The target is a hemerythrin-like domain-containing protein from Oxalobacteraceae.

Target sequence: MHTDDAVQRARLTALGRALRDLHKQLIHIESQYFGAVGSPLELLQLVTNHPNFAWLQKLSGLMTQMDERLDDEEPVTAEDAVTYRRAIESLIGPSEQGDLEFRAKYNAMLHDGPELVMAHGAVRKQLSEIVAIGDPA

Starting nanobody, numbered sequentially along the chain: DVQLVESGGGLVQAGGSLRLSCAASGFTFSKVDMYWGRQAPGKGREWVSGIFVKEGDIAYASSVKGRFTISRDNAKNTLYLQMNNLKPEDTALYYCAKARPDYIFLVYWGQGTQVTVSS

Folding the sequences together gives this model.
């Protein structure tokens, strides 16, 4: 069954929300290494430029691309949505192929935080709802 | 479409002043956190100042505090940076930026305006 633009936009919107919750947990965990950060601007400076946060830019880059795609008037296809799913799965699983550097850091953090585990599960649920044309629902 | 268009940059002697403007469109300007950032040649991007919708908070990097003033005009959808007592180390490409309303770590940048401070 083919899906229309509105369905794909709803799926990517829900995925985006789950990804922001996940990214927030990752930022929280990484920021604890630095102790007290005095202001929101100082935290933003740290996240943007410190090498310890550089690995997270792969995830935030995809999130930004997805937001920009949703602001575009061009209809979103099922193939567009699957492309984002596969890119995210490369970073966090469950696919066998993926970004080994990201996964090494990500999986280490996943073992340490129940809040991160919950956010991971929420993203996985949203990813599972994105299907290619012709795939079983 | 979201657009952020910076202007007001230029060449100025040390001790001088410039006022940067950022014309914003494609979103509800009054509901969005706004920032100025800069990038000097060969350096990473530095956040200069932010103005936050929630509680109206304003923040400055320590390097510019007391010399720079961020402001916004919601009627004109325009963000400003008044830069006084400029120094050669302020030389940089200055960017206007907006955050996603519900997540400050997703940031959208303008193209920038060049500020060059001669000694």
């Amino acid at each position: 069954m083919h899906t229309d633009d509105a369905v794909q936009r709803a799926r990517l919107t829900a995925l985006g929300r789950a990804l922001r919750d996940l990214h927030k947990q990752l930022i929280h965990i990484e920021s604890q290494y630095f102790g007290a950060v005095g202001s929101p601007l100082e935290l933003l400076q740290l996240v943007t430029n410190h090498p310890n946060f550089a690995w997270l830019q792969k995830l935030s880059g995809l999130m930004t691309q997805m937001d920009e795609r949703l602001d575009d008037e061009e209809p979103v296809t099922a193939e567009d949505a699957v492309t984002y799913r596969r890119a995210i799965e490369s970073l966090i699983g469950p696919s066998e192929q993926g970004d080994l550097e990201f996964r090494a850091k990500y999986n280490a953090m996943l073992h340490d935080g129940p809040e991160l585990v919950m956010a991971h599960g929420a993203v996985r649920k949203q990813l599972s709802e994105i299907v290619a044309i012709g795939d079983p629902a | 479409d979201v657009q952020l268009v910076e202007s007001g940059g230029g060449l100025v002697q040390a001790g001088g002043s410039l006022r940067l403007s950022c014309a914003a469109s494609g979103f509800t300007f009054s509901k969005v956190d706004m920032y100025w950032g800069r990038q000097a040649p060969g350096k990473g991007r530095e956040w200069v100042s932010g103005i936050f919708v929630k509680e109206g908070d304003i923040a400055y990097a320590s390097s510019v505090k007391g010399r720079f003033t961020i402001s916004r005009d919601n009627a004109k959808n325009t963000l400003y940076l008044q830069m006084n007592n400029l120094k050669p180390e302020d030389t940089a490409l200055y960017y206007c930026a907006k955050a996603r309303p519900d997540y400050i770590f997703l940031v959208y940048w303008g193209q920038g305006t060049q500020v060059t401070v001669s000694s």

All structures and outcomes here come from computation, and none from measurement.

Q: The binder's Leu106, in CDR3, rests against Ser60 and Met63 on a target helix. What happens on swapping leucine 106 to histidine?

A: Computed binding goes down, and the starting design remains the baseline. The mutant cannot be placed reliably on the target, so its contacts are unknown. A polar ring may be a poorer partner for methionine than leucine is.

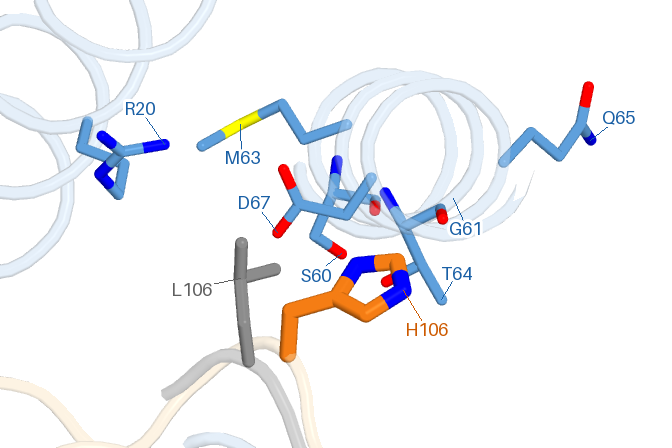
Leucine 106 to histidine, overlaid on the earlier pose, with the old side chain gray, the new one orange and target residues, including Ser60 and Met63, blue. The close-ups each come from a single predicted structure, whose polar contacts are dashed; the text follows the consensus of the predictions, so the two can differ.

Q: The binder's Arg100, also in CDR3, forms a salt bridge with target Asp67 and lies against the like-charged target Arg20. What if arginine 100 to histidine accompanies leucine 106 to asparagine, beside target Ser60 and Met63?

A: This mutant scores below the baseline and is dropped. Its pose is too uncertain to interpret. Giving up a charge pair or a hydrophobic contact could matter, but the swaps cannot be judged separately.

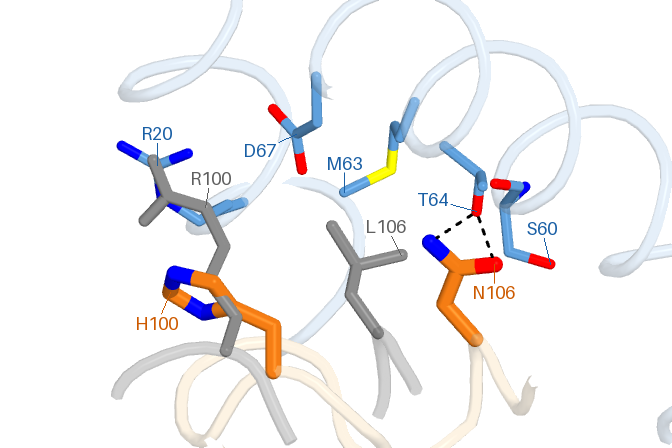
Arginine 100 to histidine and leucine 106 to asparagine, with target Arg20, Ser60, Met63 and Asp67.

Q: In CDR2, the binder's Gly50 only grazes target Leu41. How does glycine 50 to tyrosine fare together with leucine 106 to threonine, at the contact with target Ser60 and Met63?

A: The pair is predicted to be tolerated, with no clear gain, and is not kept. Tyr50 meets target Leu41 while the binder's Ala59 loses it, and Thr106 retains leucine's partners. Position 106 can apparently hold a small polar residue, although one swap may be offsetting the other.

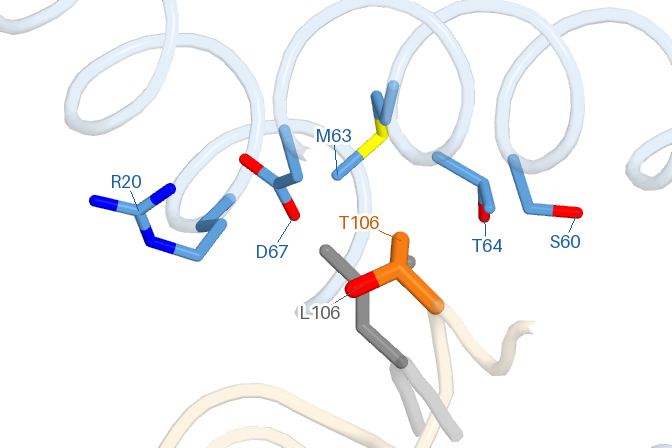
Leucine 106 to threonine, with target Ser60, Met63 and Thr64.

Q: The binder's Asp57, in CDR2, has no lasting contact with the target. Does swapping aspartate 57 to serine matter?

A: It is predicted to improve binding, and Ser57 joins the baseline. The serine makes no lasting contact either, but the binder's Glu55 now meets target Pro40, and its Arg100 packs against target Asp67. The benefit may be indirect, perhaps through how the loop settles.

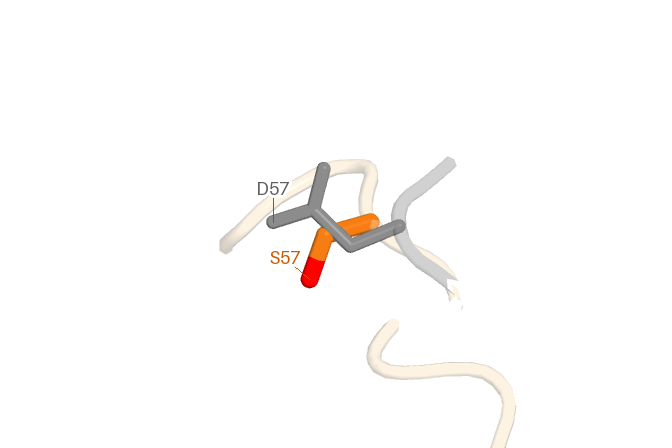
Aspartate 57 to serine, with no target residue near enough to draw.

Q: Val107, in the binder's CDR3, likewise lacks a consistent target partner. What follows from valine 107 to glutamate?

A: The swap is predicted to impair binding, so valine stays. Glu107 sits near target Asp67, where the negative charges probably repel. Neighbouring binder residues gain some packing, but Tyr103 loses its packing with target His23 and its hydrogen bond to the backbone of target Lys24.

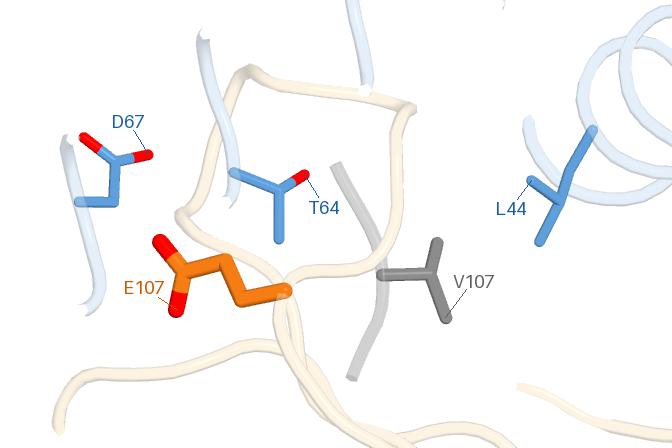
Valine 107 to glutamate, with target Leu44, Thr64 and Asp67.

Q: The binder's Lys54, in CDR2, makes no regular contact with the target. What does reversing its charge, lysine 54 to aspartate, do?

A: The mutant scores below the baseline. Asp54 finds no partner either, and although the binder's Tyr35 gains contact with target Leu41, its Phe52 and Glu55 let go of target Leu41 and Pro40, respectively. The new charge may shift CDR2 away from this patch.

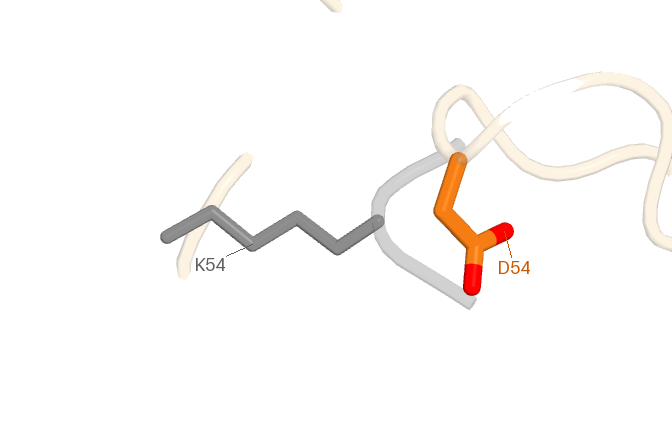
Lysine 54 to aspartate, with the old binder overlaid on the new pose and no target residue in drawing range.

Q: The binder's Arg100 lies between target Asp67, its salt-bridge partner, and target Arg20. How does arginine 100 to tyrosine compare?

A: Computed binding is about unchanged, and the baseline keeps arginine. Tyr100 leans on target Asp67, while the binder's Ile104 and Phe105 pick up target Pro40 and His23, respectively. Losing the salt bridge may be balanced by this packing and by relief from repulsion with target Arg20.

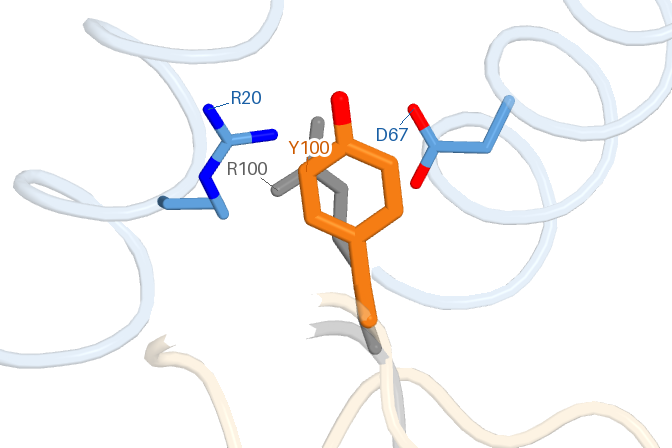
Arginine 100 to tyrosine, with target Arg20 and Asp67.

Q: With no side chain, the binder's Gly50 hardly reaches target Leu41. What about glycine 50 to lysine?

A: This swap is predicted to be damaging and is discarded. Lys50 gains no stable partner, and the binder's Phe52, Glu55 and Ala59 lose contacts around target Pro40 and Leu41. Since tyrosine fits here in the earlier double mutant, charge beside a hydrophobic patch seems a likelier problem than size.

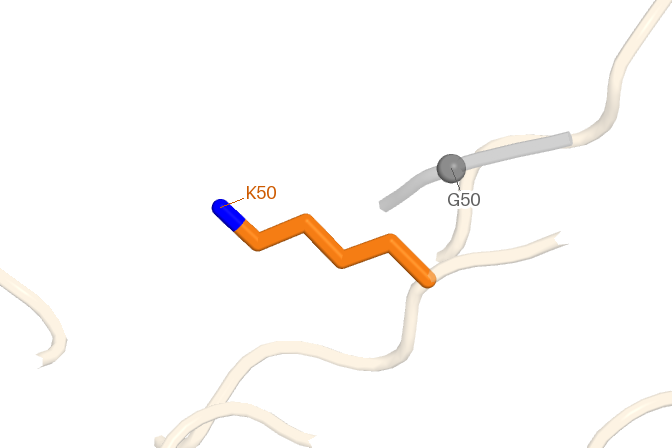
Glycine 50 to lysine, with no target residue close enough to show.

Q: In CDR3, the binder's Tyr103 lies against target Arg20, His23 and Lys24, hydrogen bonding to the histidine and to the lysine's backbone. Its neighbour Ile104 brushes target Pro40 and Leu44. What comes of tyrosine 103 to aspartate with isoleucine 104 to proline?

A: Computed binding goes up, and both swaps enter the baseline. Asp103 keeps tyrosine's packing partners and the bond to target His23, while Pro104 touches the target only lightly. The binder's Asp102 makes a salt bridge with target Arg20 and a backbone hydrogen bond to target Lys24. An acid plausibly suits this basic patch, and proline may shape the loop, but this mutant cannot divide the credit.

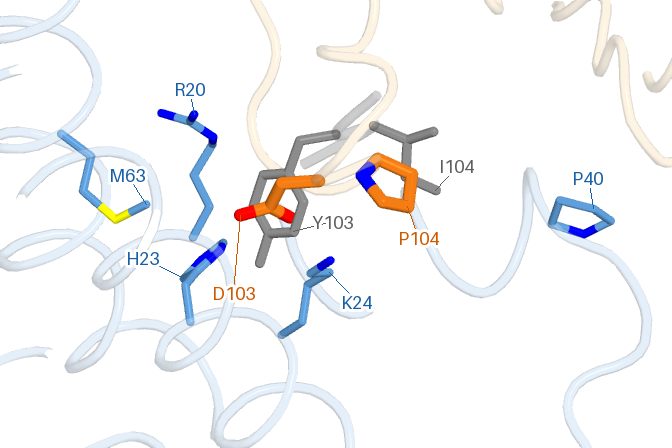
Tyrosine 103 to aspartate and isoleucine 104 to proline, with target Arg20, His23, Lys24 and Pro40.

Q: The binder's Asp102 engages target Arg20 and Lys24, and its Leu106 now touches target Arg20, Ser60, Met63 and Thr64. What is the effect of aspartate 102 to glycine plus leucine 106 to isoleucine?

A: Together they are predicted to diminish binding, and neither is kept. Gly102 loses the salt bridge and the backbone hydrogen bond, whereas Ile106 still meets target Ser60 and Met63 and adds His23. The missing acid is a reasonable suspect, though isoleucine may contribute.

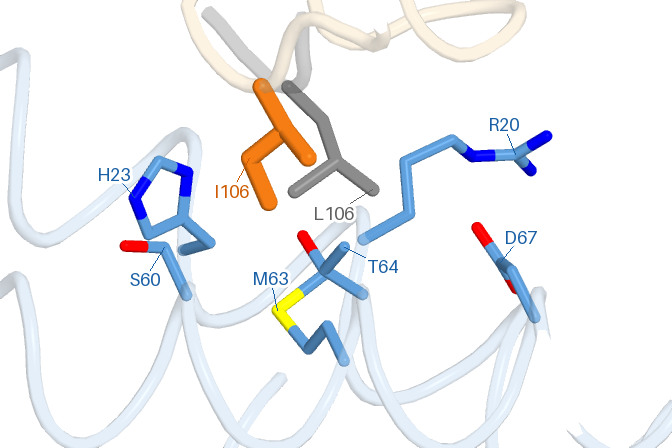
Leucine 106 to isoleucine, with target Arg20, His23, Ser60 and Met63.

Q: The binder's Asp103 contacts target Arg20, His23 and Lys24, while its Val107 skims target Leu44. How do aspartate 103 to threonine and valine 107 to isoleucine fare?

A: The mutant scores far below the baseline. Thr103 retains only target Arg20, losing the hydrogen bond to His23, and the binder's Asp102 loses its backbone bond to target Lys24. Ile107 remains marginal, so the contacts point toward position 103 without proving it responsible.

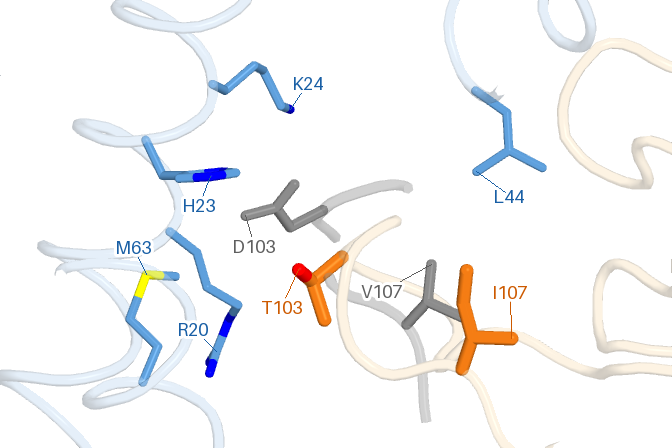
Aspartate 103 to threonine and valine 107 to isoleucine, with target Arg20, His23, Lys24 and Leu44.

Q: Suppose the binder keeps Pro104, and Asp103, with its bond to target His23, reverts to the starting residue. What does aspartate 103 to tyrosine do?

A: Computed binding goes down, so aspartate stays. Tyr103 hydrogen bonds to target His23 and to the backbones of target Arg20 and Lys24, but the binder's Asp102 loses its packing with that arginine and its backbone bond to that lysine. Aspartate is thus favored alongside Pro104, perhaps because the bulky ring displaces its neighbour.

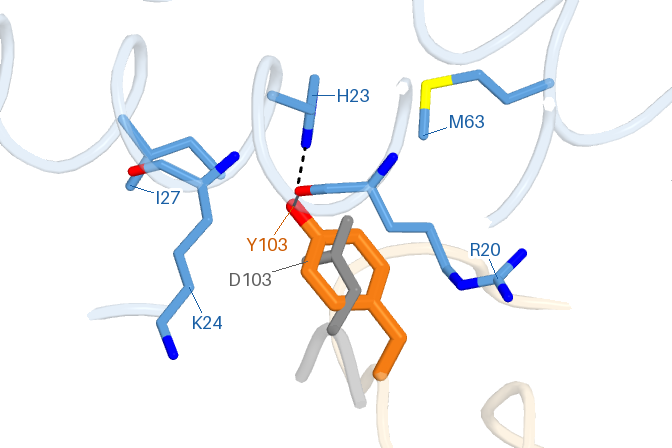
Aspartate 103 to tyrosine, with target Arg20, His23, Lys24 and Ile27.

Q: Phe105, in the binder's CDR3, nestles among target Ile27, Leu43 and Val47. What happens with phenylalanine 105 to leucine?

A: The swap is predicted to impair binding severely and is dropped. Leu105 reaches the same residues and also target Leu44, but the binder's Asp103 no longer packs against target Arg20 or Lys24. The broad ring probably fills this hydrophobic site more completely, which a list of neighbours does not capture.

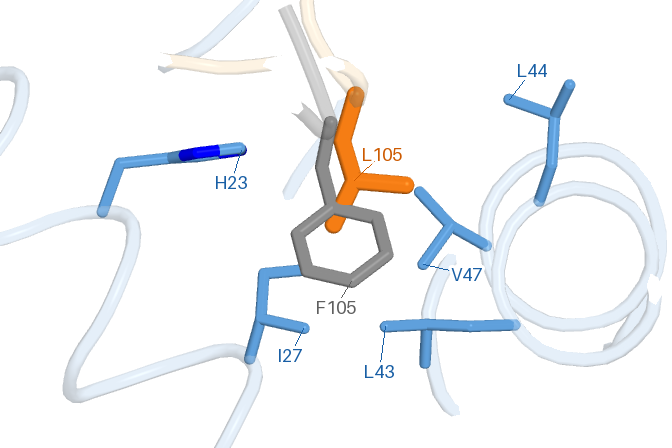
Phenylalanine 105 to leucine, with target Ile27, Leu43, Leu44 and Val47.

Q: Asparagine resembles aspartate in shape but is neutral. Where the binder meets target Arg20, His23 and Lys24, how does aspartate 103 to asparagine compare?

A: It scores below the baseline. Asn103 keeps the hydrogen bond to target His23 and adds one to the backbone of target Arg20, though it stops packing against the histidine. The binder's Leu106 and Tyr108 also lose target Thr64. Taken with threonine and tyrosine, this suggests that negative charge matters at position 103.

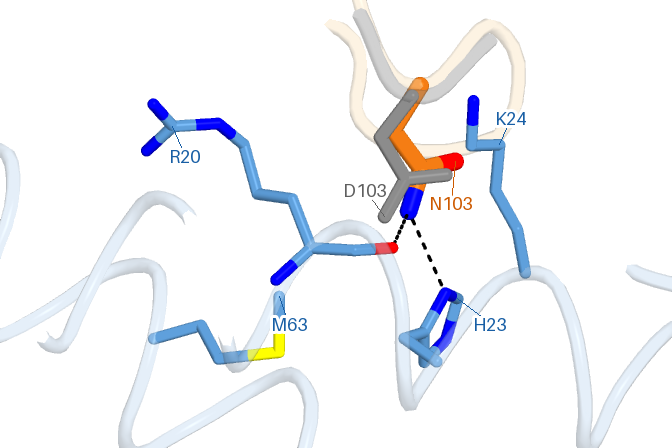
Aspartate 103 to asparagine, with target Arg20, His23 and Lys24.

Q: In CDR1, the binder's Tyr35 presses against target Leu44. What results from removing its hydroxyl by swapping tyrosine 35 to phenylalanine?

A: Computed binding goes down sharply, and tyrosine is retained. Phe35 still touches target Leu44, while some packing shifts elsewhere, including loss of the contact between binder Glu55 and target Pro40. The contacts do not explain why the hydroxyl matters so much.

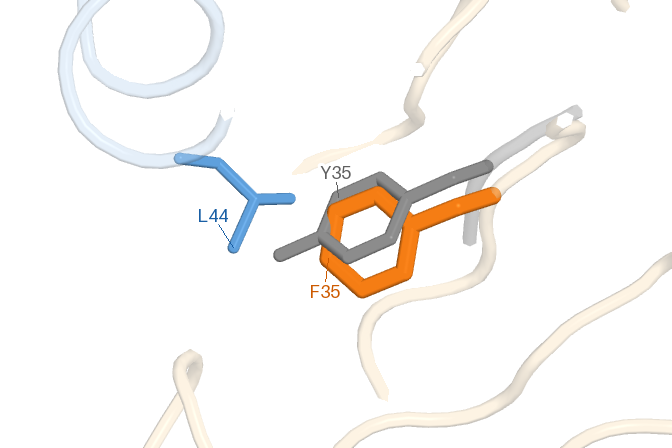
Tyrosine 35 to phenylalanine, with target Leu44.

Q: The binder's Glu55, in CDR2, sits against target Pro40. What does glutamate 55 to arginine bring?

A: It is predicted to be highly damaging, and the baseline stands. Arg55 still meets target Pro40, while the binder's Leu106 loses target Arg20 and Thr64. Charge or length could be responsible, but the local contacts offer no clear explanation.

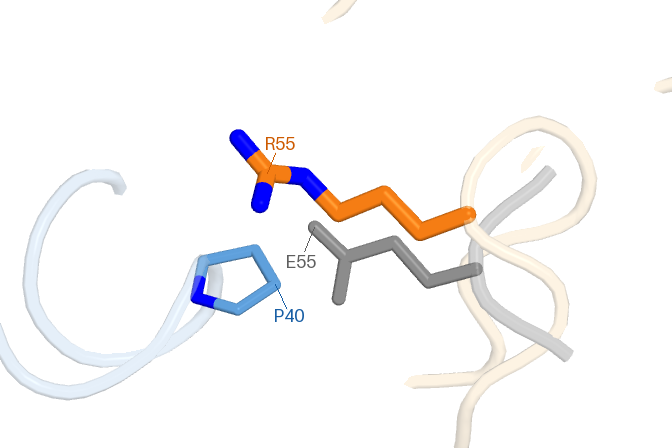
Glutamate 55 to arginine, with target Pro40.

Q: The binder's Pro101 lies between Arg100 and Asp102 in CDR3, without a stable target contact of its own. What follows from proline 101 to glycine?

A: This swap is predicted to boost binding greatly, and the mutant becomes the baseline. Gly101 scarcely touches target Arg20, but its neighbours change partners. The binder's Arg100 leaves the like-charged target Arg20 and adds a salt bridge with target Glu68. Its Asp102 gains one with target Lys24, despite approaching target Asp21. Glycine's flexible backbone probably lets these charges pair more favorably.

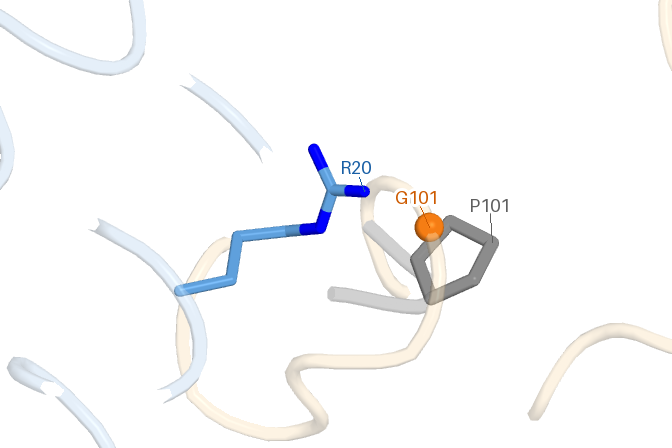
Proline 101 to glycine, with target Arg20 and the old binder overlaid on the new pose.

Q: The binder's Phe105 now contacts target Ile27, Leu43, Leu44 and Val47, and its Leu106 contacts target Ser60 and Met63. How do phenylalanine 105 to leucine and leucine 106 to isoleucine fare in this loop?

A: The mutant scores far below the baseline and is set aside. Both positions keep their partners, and Ile106 adds target His23, but the binder's Arg100 loses target Glu68 and its Trp47 loses target Leu41. Removing the ring is the likely cause, given the earlier result for leucine alone, though isoleucine may share the blame.

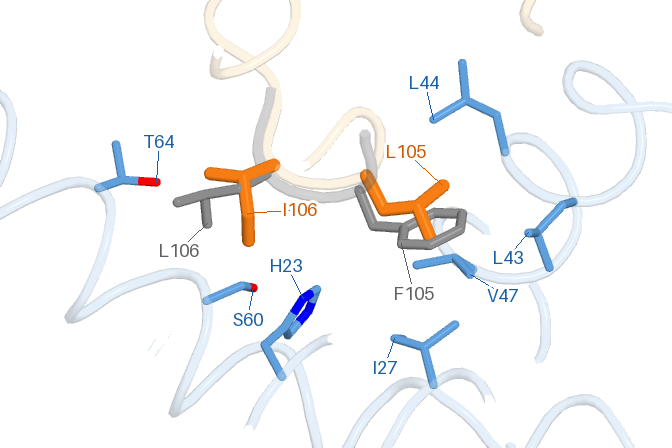
Phenylalanine 105 to leucine and leucine 106 to isoleucine, with target His23, Ile27, Leu43, Leu44, Val47 and Ser60.

The best design overall carries aspartate 57 to serine, proline 101 to glycine, tyrosine 103 to aspartate and isoleucine 104 to proline. It scores far above the start, and its interface is predicted with confidence.

Final sequence: DVQLVESGGGLVQAGGSLRLSCAASGFTFSKVDMYWGRQAPGKGREWVSGIFVKEGSIAYASSVKGRFTISRDNAKNTLYLQMNNLKPEDTALYYCAKARGDDPFLVYWGQGTQVTVSS

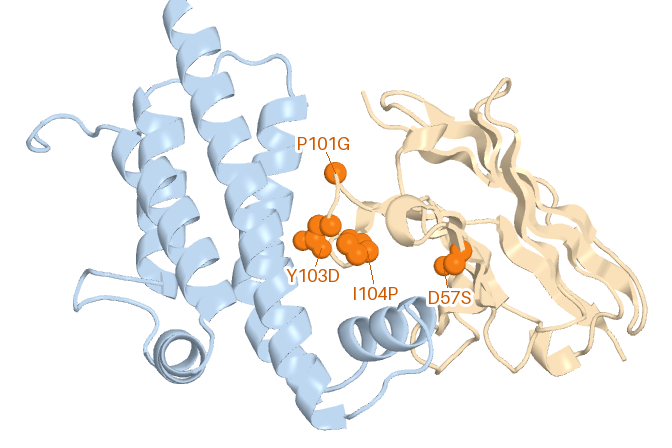
The final complex, with the target pale blue, the binder pale orange and side chains that differ from the start as orange spheres.

Against this target, the predictions favor aromatic side chains on the hydrophobic surface formed by target Ile27, Leu41, Leu43, Leu44 and Val47. The binder does much better with phenylalanine than leucine at 105, and with tyrosine than phenylalanine at 35. Its Trp47 and Phe52 also cover this surface, though no swap tests them. Leucine at binder position 106 suits target Ser60 and Met63, and no mutant replacing it does better.

Around that core, the predictions favor matched charges. Aspartates at binder positions 102 and 103 face target Arg20, His23 and Lys24. The binder's Arg100 pairs with target Asp67 and Glu68, although tyrosine is tolerated there in an earlier baseline. Gly101 appears to give CDR3 the freedom to make these pairings, while the separate value of Pro104 is unresolved. In CDR2, serine is preferred to aspartate at 57.

The binder swaps to avoid, on these predictions, are an acid at 107 beside target Asp67, histidine at 106, lysine at 50, neutral replacements for Asp103, and charge reversals at 54 or 55.